Designing a minibinder for a DUF721 domain-containing protein from Ottowia

Target sequence: MNITRHSAIPVQQAVDESPTLARLSQLARQSSARMALVRPIIPAPLRKLVQPGVPEPDSWCVLVPHAAAAAKLRQLMPRMIKALQEGGEPVQAIRIKVMQSPH

Starting binder sequence: NAKEQLEFAEKMLNIVENEPLTFEEIIKVLRKHARKLKDKELKKLVFGFIKFAIGLYDAKGDDPQAGFMVAVDWIQYFLKNLIKQAQ

Structure prediction before any mutation:
């Protein structure tokens, strides 16, 4: 194949980076797999508050409803990263996002 | 085409990030603006994504706060990617 054909690269990159439904489902499965690896490390009361966010190749967003949960989860971060890496997920950093439904 | 995608995604992301909406209200706003889209492939993509987001929310059925967090995180991800692709 002619790798120097320049007209195809932007279209293929756009397709690869597009949030197609198949890619969204794949990312959702990856997020669930990451959550399964860290779940045993998280104490049960805190675990009820933690949700998996969208995975990135070398980082992972986790979601909590308030700052107190975020502070507790941050204390576990080195153990969570170790568990992810031992389970085959090359996560270098976990980002904790606080998000609360309005009421 | 790209202009319509950018305008839609930027408007929706601004609403989702800056207005205190429930999940149901977010979905109503997304559907309302998606119905106005002229680009048929973009419209199909957005309605397909809305169905996906509702599925994420419903999977947390007995925990609406968990459903909100997961589904809204994915909505923001989707909209940010639409913006990136349109630029």
């Amino acid at each position: 194949m002619n790798i120097t054909r320049h007209s195809a690269i932007p279209v293929q990159q756009a397709v690869d980076e597009s949030p197609t439904l198949a890619r969204l489902s794949q990312l959702a499965r990856q997020s669930s797999a990451r959550m399964a690896l860290v779940r045993p490390i998280i104490p049960a009361p805190l675990r009820k508050l933690v949700q998996p966010g969208v995975p990135e190749p070398d980082s992972w967003c986790v979601l909590v409803p308030h700052a107190a949960a975020a502070a507790k989860l941050r204390q576990l971060m080195p153990r969570m990263i170790k568990a992810l890496q031992e389970g085959g997920e090359p996560v270098q950093a976990i980002r904790i996002k606080v998000m609360q439904s309005p009421h | 085409n790209a202009k319509e995608q950018l305008e839609f995604a930027e408007k929706m992301l601004n609403i989702v990030e800056n207005e205190p909406l429930t999940f149901e209200e977010i979905i109503k706003v997304l559907r309302k603006h998606a119905r106005k889209l002229k680009d048929k492939e973009l419209k199909k993509l957005v309605f397909g994504f809305i169905k996906f987001a509702i599925g994420l929310y419903d999977a947390k059925g007995d925990d609406p706060q968990a459903g909100f967090m997961v589904a809204v995180d994915w909505i923001q991800y989707f909209l940010k990617n639409l913006i990136k692709q349109a630029q």

Every structure and binding effect here is a computed prediction, not a measurement.

1. Q: The starting binder is our template, the best design so far. Its F52 touches target L24, K60 hydrogen-bonds to target Q51, F68 lies along target M99–P102, and V72 meets target M99. What is the predicted impact of F52T+K60R+F68D+V72I on binding strength?

A: It decreases sharply. The binder shifts, T52 loses target L24, and D68 trades most of the ring's packing for hydrogen bonds to target S101 and H103. Lost aromatic surface probably hurts.

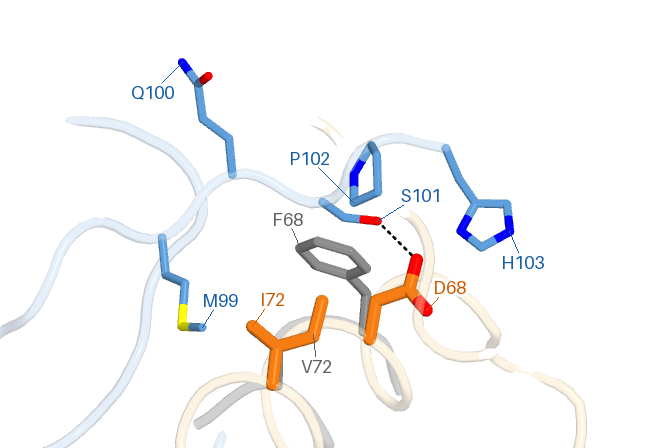
F68D and V72I near target M99–H103, with old side chains gray, new ones orange and target residues blue. Only one of the repeated predictions is pictured each time, with dashes for its possible hydrogen bonds; only those that persist from model to model count as bonds in the text.

2. Q: Binder M69 nestles among target Q51, L63, V64, P65 and M99, and Q76 hydrogen-bonds to target K97. Binder L21 grazes target P102, and L45 has no steady partner. Does L21R+L45V+M69L+Q76L do anything to predicted binding?

A: Yes, it greatly weakens it. L69 misses target Q51, L76 cannot hydrogen-bond, and binder Q65 loses its bonds to the target backbone. Branched leucine may fit less well than flexible methionine.

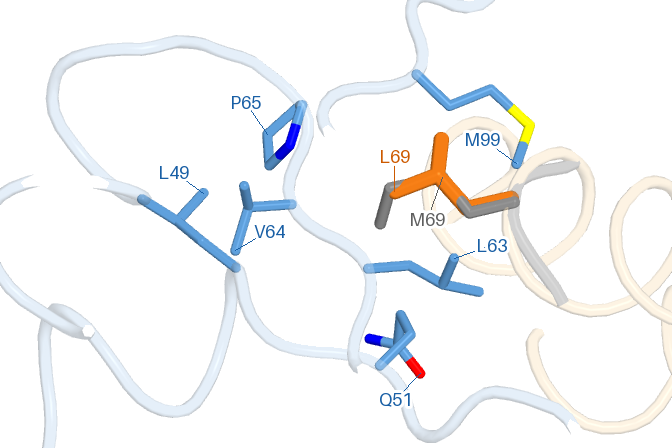
M69L among target Q51, L63, V64, P65 and M99.

3. Q: Alongside M69 on helix 4, binder W74 covers target L24, L27, A28 and V54, while K84 makes no lasting contact. How does M69W+W74R+K84Y affect the computed favourability of binding?

A: It drops steeply, and no reliable complex emerges. Tryptophan may crowd the methionine site, while arginine brings charge to a hydrophobic patch.

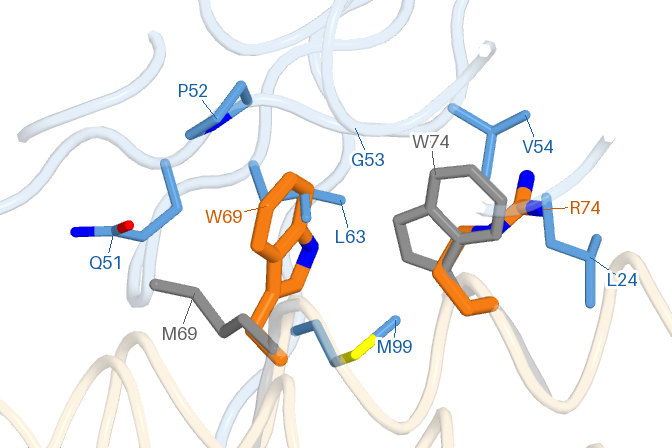
M69W and W74R overlaid on the template's pose, near target L24, Q51, V54 and L63.

4. Q: Binder F49 and F52 touch target L24, and F68 lines the target's tail. Binder D73 meets target L63, hydrogen-bonds to the V54 backbone and forms a salt bridge with K97. What consequence does F49V+F52G+F68H+D73F have for modelled binding?

A: It becomes much weaker, with no dependable placement. Removing both helix 3 rings probably strips packing, and glycine may loosen that helix.

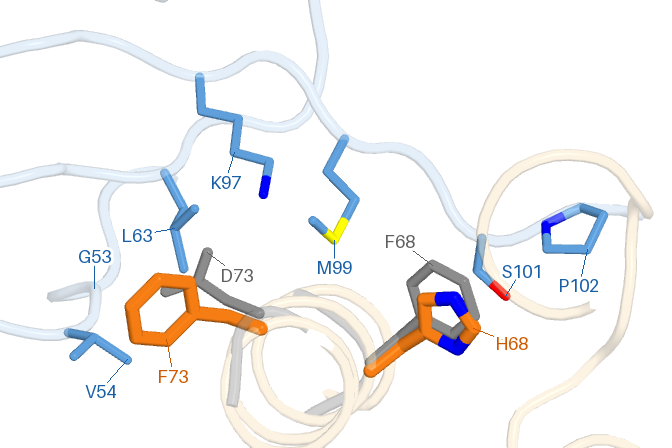
D73F and F68H overlaid on the template's pose, near target V54, K97 and P102.

5. Q: Binder Q65 touches target P65 and Q100 and hydrogen-bonds to the backbone of M99 and S101. W74 covers the hydrophobic patch, and N1 has no regular partner. What impact should we expect from N1D+Q65I+W74Y on binding strength?

A: It falls heavily, leaving the arrangement uncertain. Isoleucine's side chain cannot hydrogen-bond, and tyrosine's hydroxyl may suit the patch poorly.

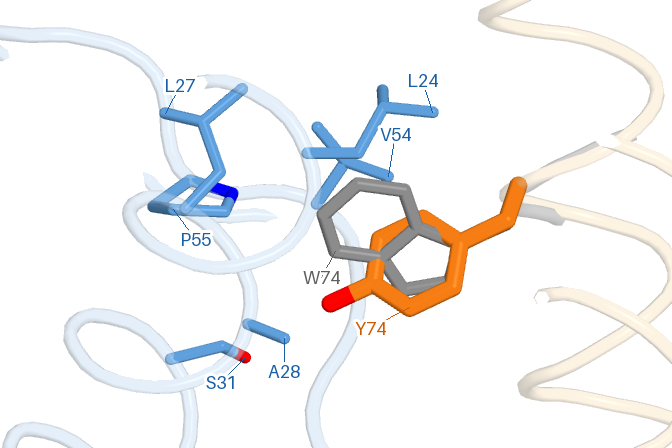
W74Y overlaid on the template's pose, beside target L24, L27, A28 and V54.

6. Q: Binder L21 brushes target P102, K60 bonds to target Q51, and F68 follows target M99–P102. Does L21M+K60R+F68Y change predicted binding at all?

A: Yes, it weakens it. All three keep their partners, so the contacts do not explain the loss.

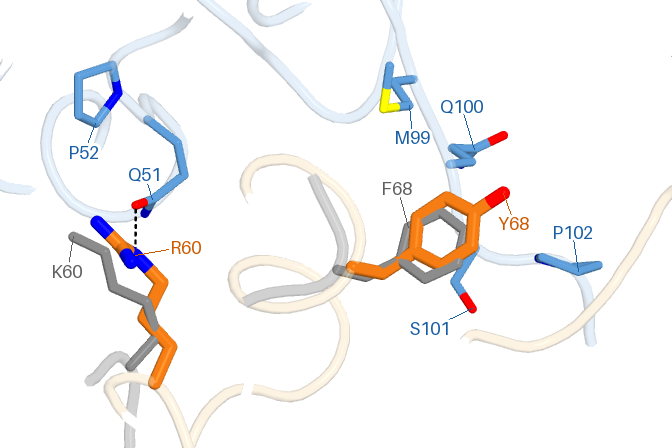
F68Y and K60R with target Q51 and M99–P102.

7. Q: Binder F52 meets target L24, A66 and M69 share target Q51, and Q85 has no steady contact. How does F52V+A66H+M69Q+Q85L affect the modelled favourability of binding?

A: It goes far down, and the binder finds no convincing position. Histidine may crowd alanine's spot, and glutamine makes a largely nonpolar site more polar.

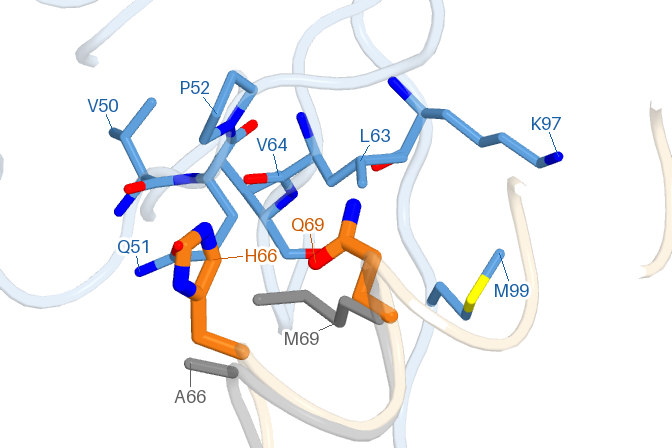
M69Q and A66H overlaid on the template's pose, near target Q51, L63 and M99.

8. Q: Binder P20, in a loop, rests against target P102. M69 sits by target L63 and V64, while F78 lacks a stable partner. What consequence does P20T+M69E+F78W have for predicted binding?

A: It becomes far weaker, with no trustworthy complex. Burying glutamate's charge among nonpolar groups is a plausible cause.

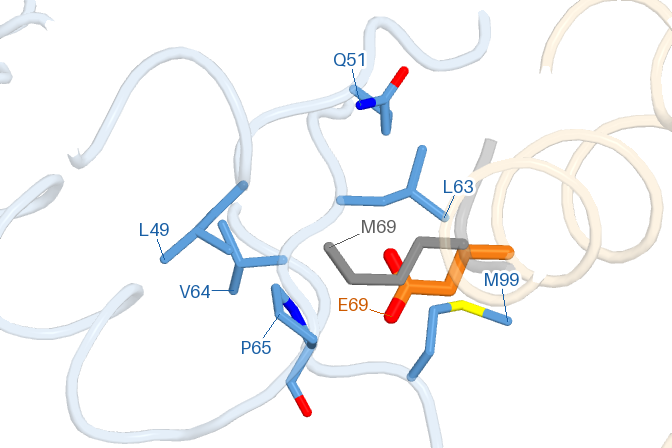
M69E with target Q51, L63, V64, P65 and M99.

9. Q: Binder Y77 lies against target L24, L27 and V54. L21 skims target P102, while K60 and M69 both reach target Q51. What is the computed impact of L21I+K60E+M69V+Y77F on binding strength?

A: It decreases. F77 keeps tyrosine's partners, but E60 loses the hydrogen bond and V69 misses target Q51, V64 and P65. Valine is probably too short.

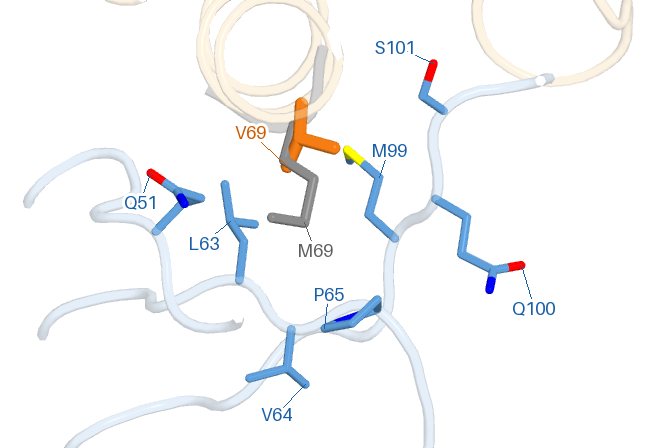
M69V near target Q51, L63, M99 and Q100.

10. Q: Binder P20 touches target P102, Y77 spans target L24, L27 and V54, and Q85 has no fixed partner. Does P20R+Y77Q+Q85I do anything to modelled binding?

A: Yes, it weakens it. R20 retains target P102 and I85 finds target Q12, but Q77 keeps only target V54. A ring seems better able to span this patch.

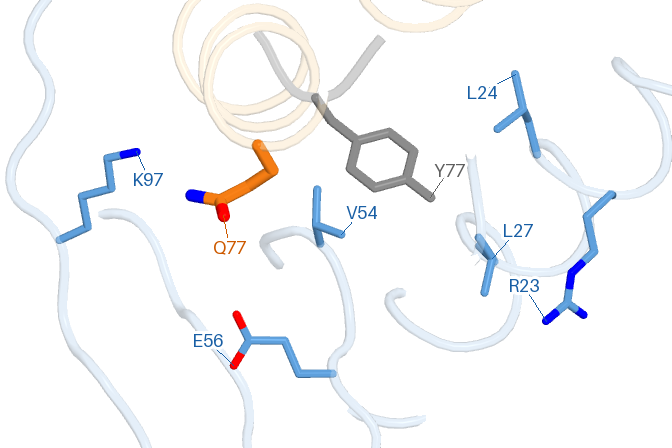
Y77Q beside target L24, L27 and V54.

11. Q: Binder F52 touches target L24, Q65 bonds to the tail's backbone, D73 pairs with target K97, and Q85 is unengaged. How does F52L+Q65M+D73N+Q85P affect the predicted favourability of binding?

A: It goes down. N73 keeps the bond to target V54 but loses the salt bridge. M65 forms no hydrogen bonds, and binder F68 slips off target M99 and Q100, suggesting a looser hold on the tail.

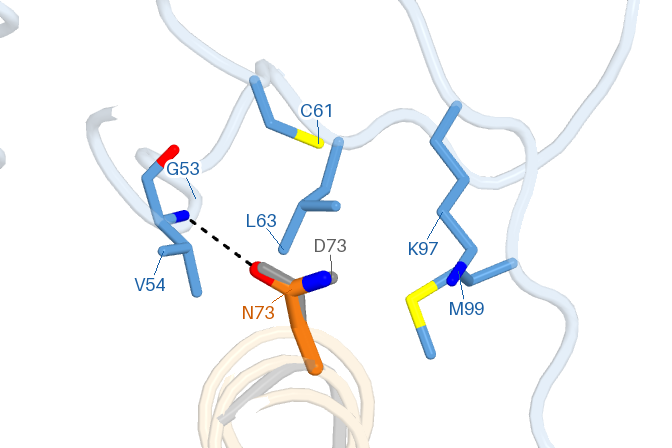
D73N near target V54, L63 and K97, with the old binder overlaid on the new pose.

12. Q: Binder Q65 and F68 hold target M99–P102, D73 bonds to target V54 and K97, and W74 covers the patch around target L27. What consequence does Q65E+F68W+D73S+W74F have for computed binding?

A: It becomes stronger, making this the new template. E65 hydrogen-bonds to target S101, W68 lines the tail, S73 meets target L63 and M99, and F74 keeps target L27, A28 and V54. The broader ring at 68 may help, though no mutation is tested alone. The salt bridge is dispensable in this combination.

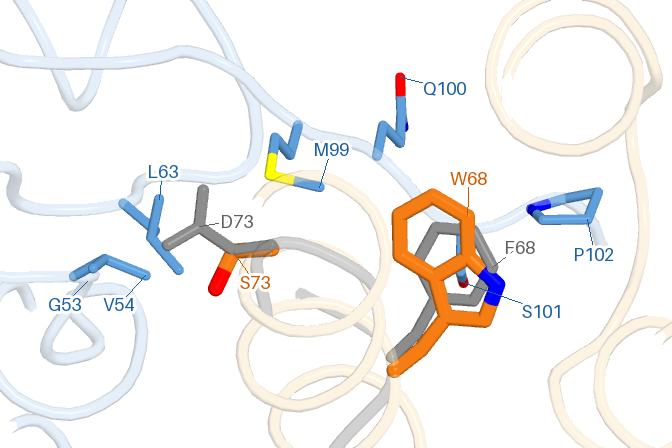
F68W and D73S with target V54, L63 and M99–P102.

13. Q: In the new template, binder F49 touches target L21 and L24, while Q5 and Q85 have no steady contacts. What is the predicted impact of Q5K+F49L+Q85E on binding strength?

A: It increases, and these mutations join the template. L49 only brushes its partners, E85 grazes target T20, and K5 stays unengaged. Binder F78 now meets target L24, perhaps because the smaller leucine lets the helices settle differently.

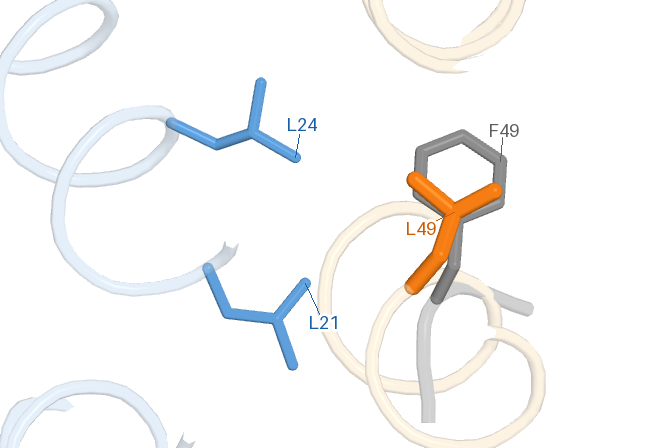
F49L beside target L21 and L24.

14. Q: Binder P20 touches target P102, G48 skims target L21, and M69 and S73 share target L63 and M99. Does P20M+G48Y+M69Y+S73V alter predicted binding at all?

A: Yes, it weakens it greatly. Y48 reaches target A14 and L21, and Y69 bonds to the tail's backbone. However, Y69 loses target V64 and P65, and binder K60 and A66 release target Q51. The added bulk may prevent close seating.

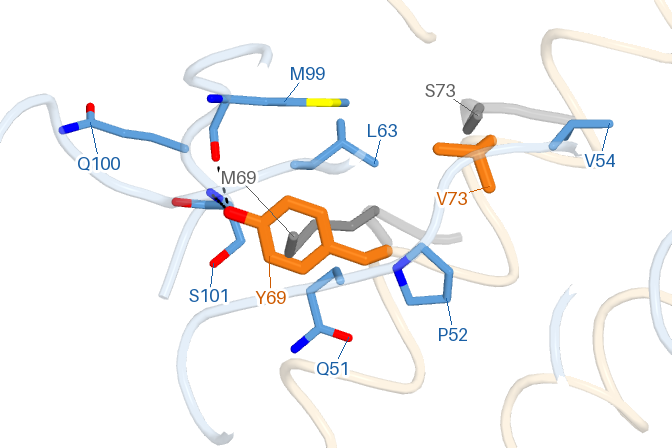
M69Y and S73V near target Q51, V54, L63 and M99.

15. Q: Binder W68 lines target M99–P102, V70 touches target Q51, Y77 spans target L24, L27 and V54, and A59 has no lasting partner. How does A59K+W68Q+V70W+Y77V affect the computed favourability of binding?

A: It falls sharply. Q68 keeps only target P102, and V77 only target V54. W70 reaches target A28, S31 and P52, apparently without making up for the lost rings.

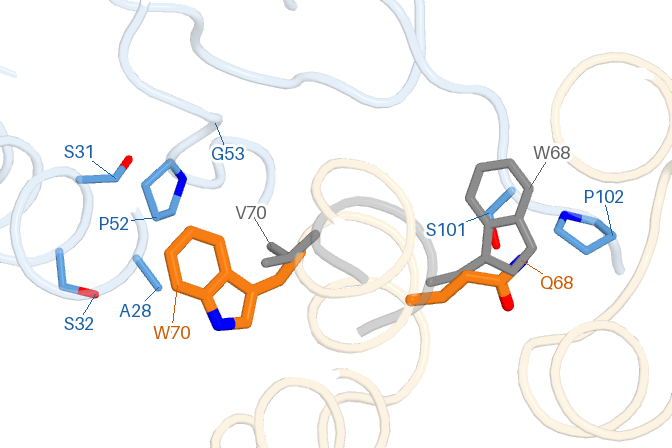
V70W and W68Q near target A28, S31, P52 and P102.

16. Q: Binder P20 and W68 both touch target P102, with W68 extending back to target M99, while E85 grazes target T20. What consequence does P20D+W68L+E85D have for modelled binding?

A: It becomes weaker. D20 adds a hydrogen bond to the backbone of target H103, but L68 retains only target P102. Leucine probably covers too little of the tail.

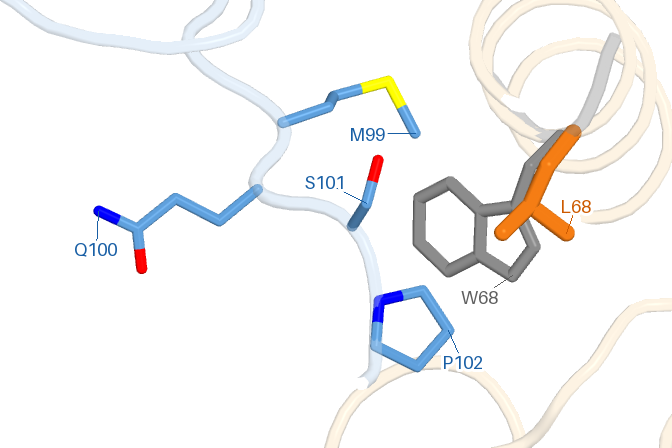
W68L beside target M99–P102.

The best design comes from step 13 and carries Q5K+F49L+Q65E+F68W+D73S+W74F+Q85E. It is predicted to bind far better than the starting binder, with a confidently modelled interface.

Final binder sequence: NAKEKLEFAEKMLNIVENEPLTFEEIIKVLRKHARKLKDKELKKLVFGLIKFAIGLYDAKGDDPEAGWMVAVSFIQYFLKNLIKEAQ

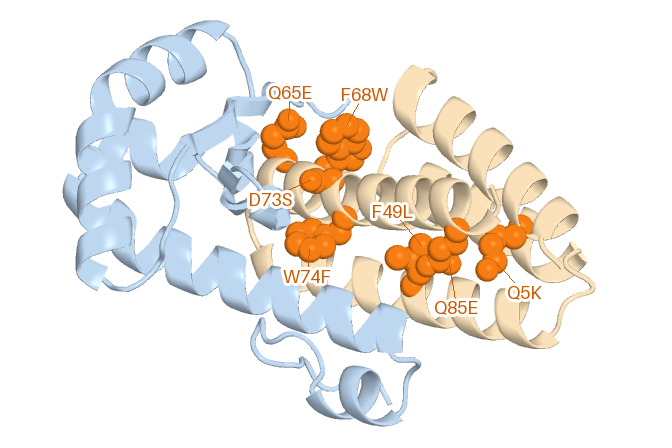
The final complex, with the target pale blue, the binder pale orange and mutated side chains as orange spheres.

What does this target want? Since mutations come in groups, these preferences are inferences. The predictions favor an interface carried by binder helix 4. They favor a broad ring, tryptophan, at 68 along target M99–P102, and a hydrogen-bonding side chain at 65 beside target S101. Flexible methionine suits 69, against target Q51 and L63–P65, and every design replacing it fares worse.

The target patch of L24, L27, A28 and V54 favors aromatic cover from binder F74 and Y77, supported by F52 and F78. Small serine serves at 73, and leucine at 49. The best design also keeps hydrogen bonds from binder K60 to target Q51 and from Q76 to target K97.

The predictions discourage charge at 69 or 74, extra bulk at 66, 69 or 70, and smaller, nonaromatic side chains at 52, 68 or 77.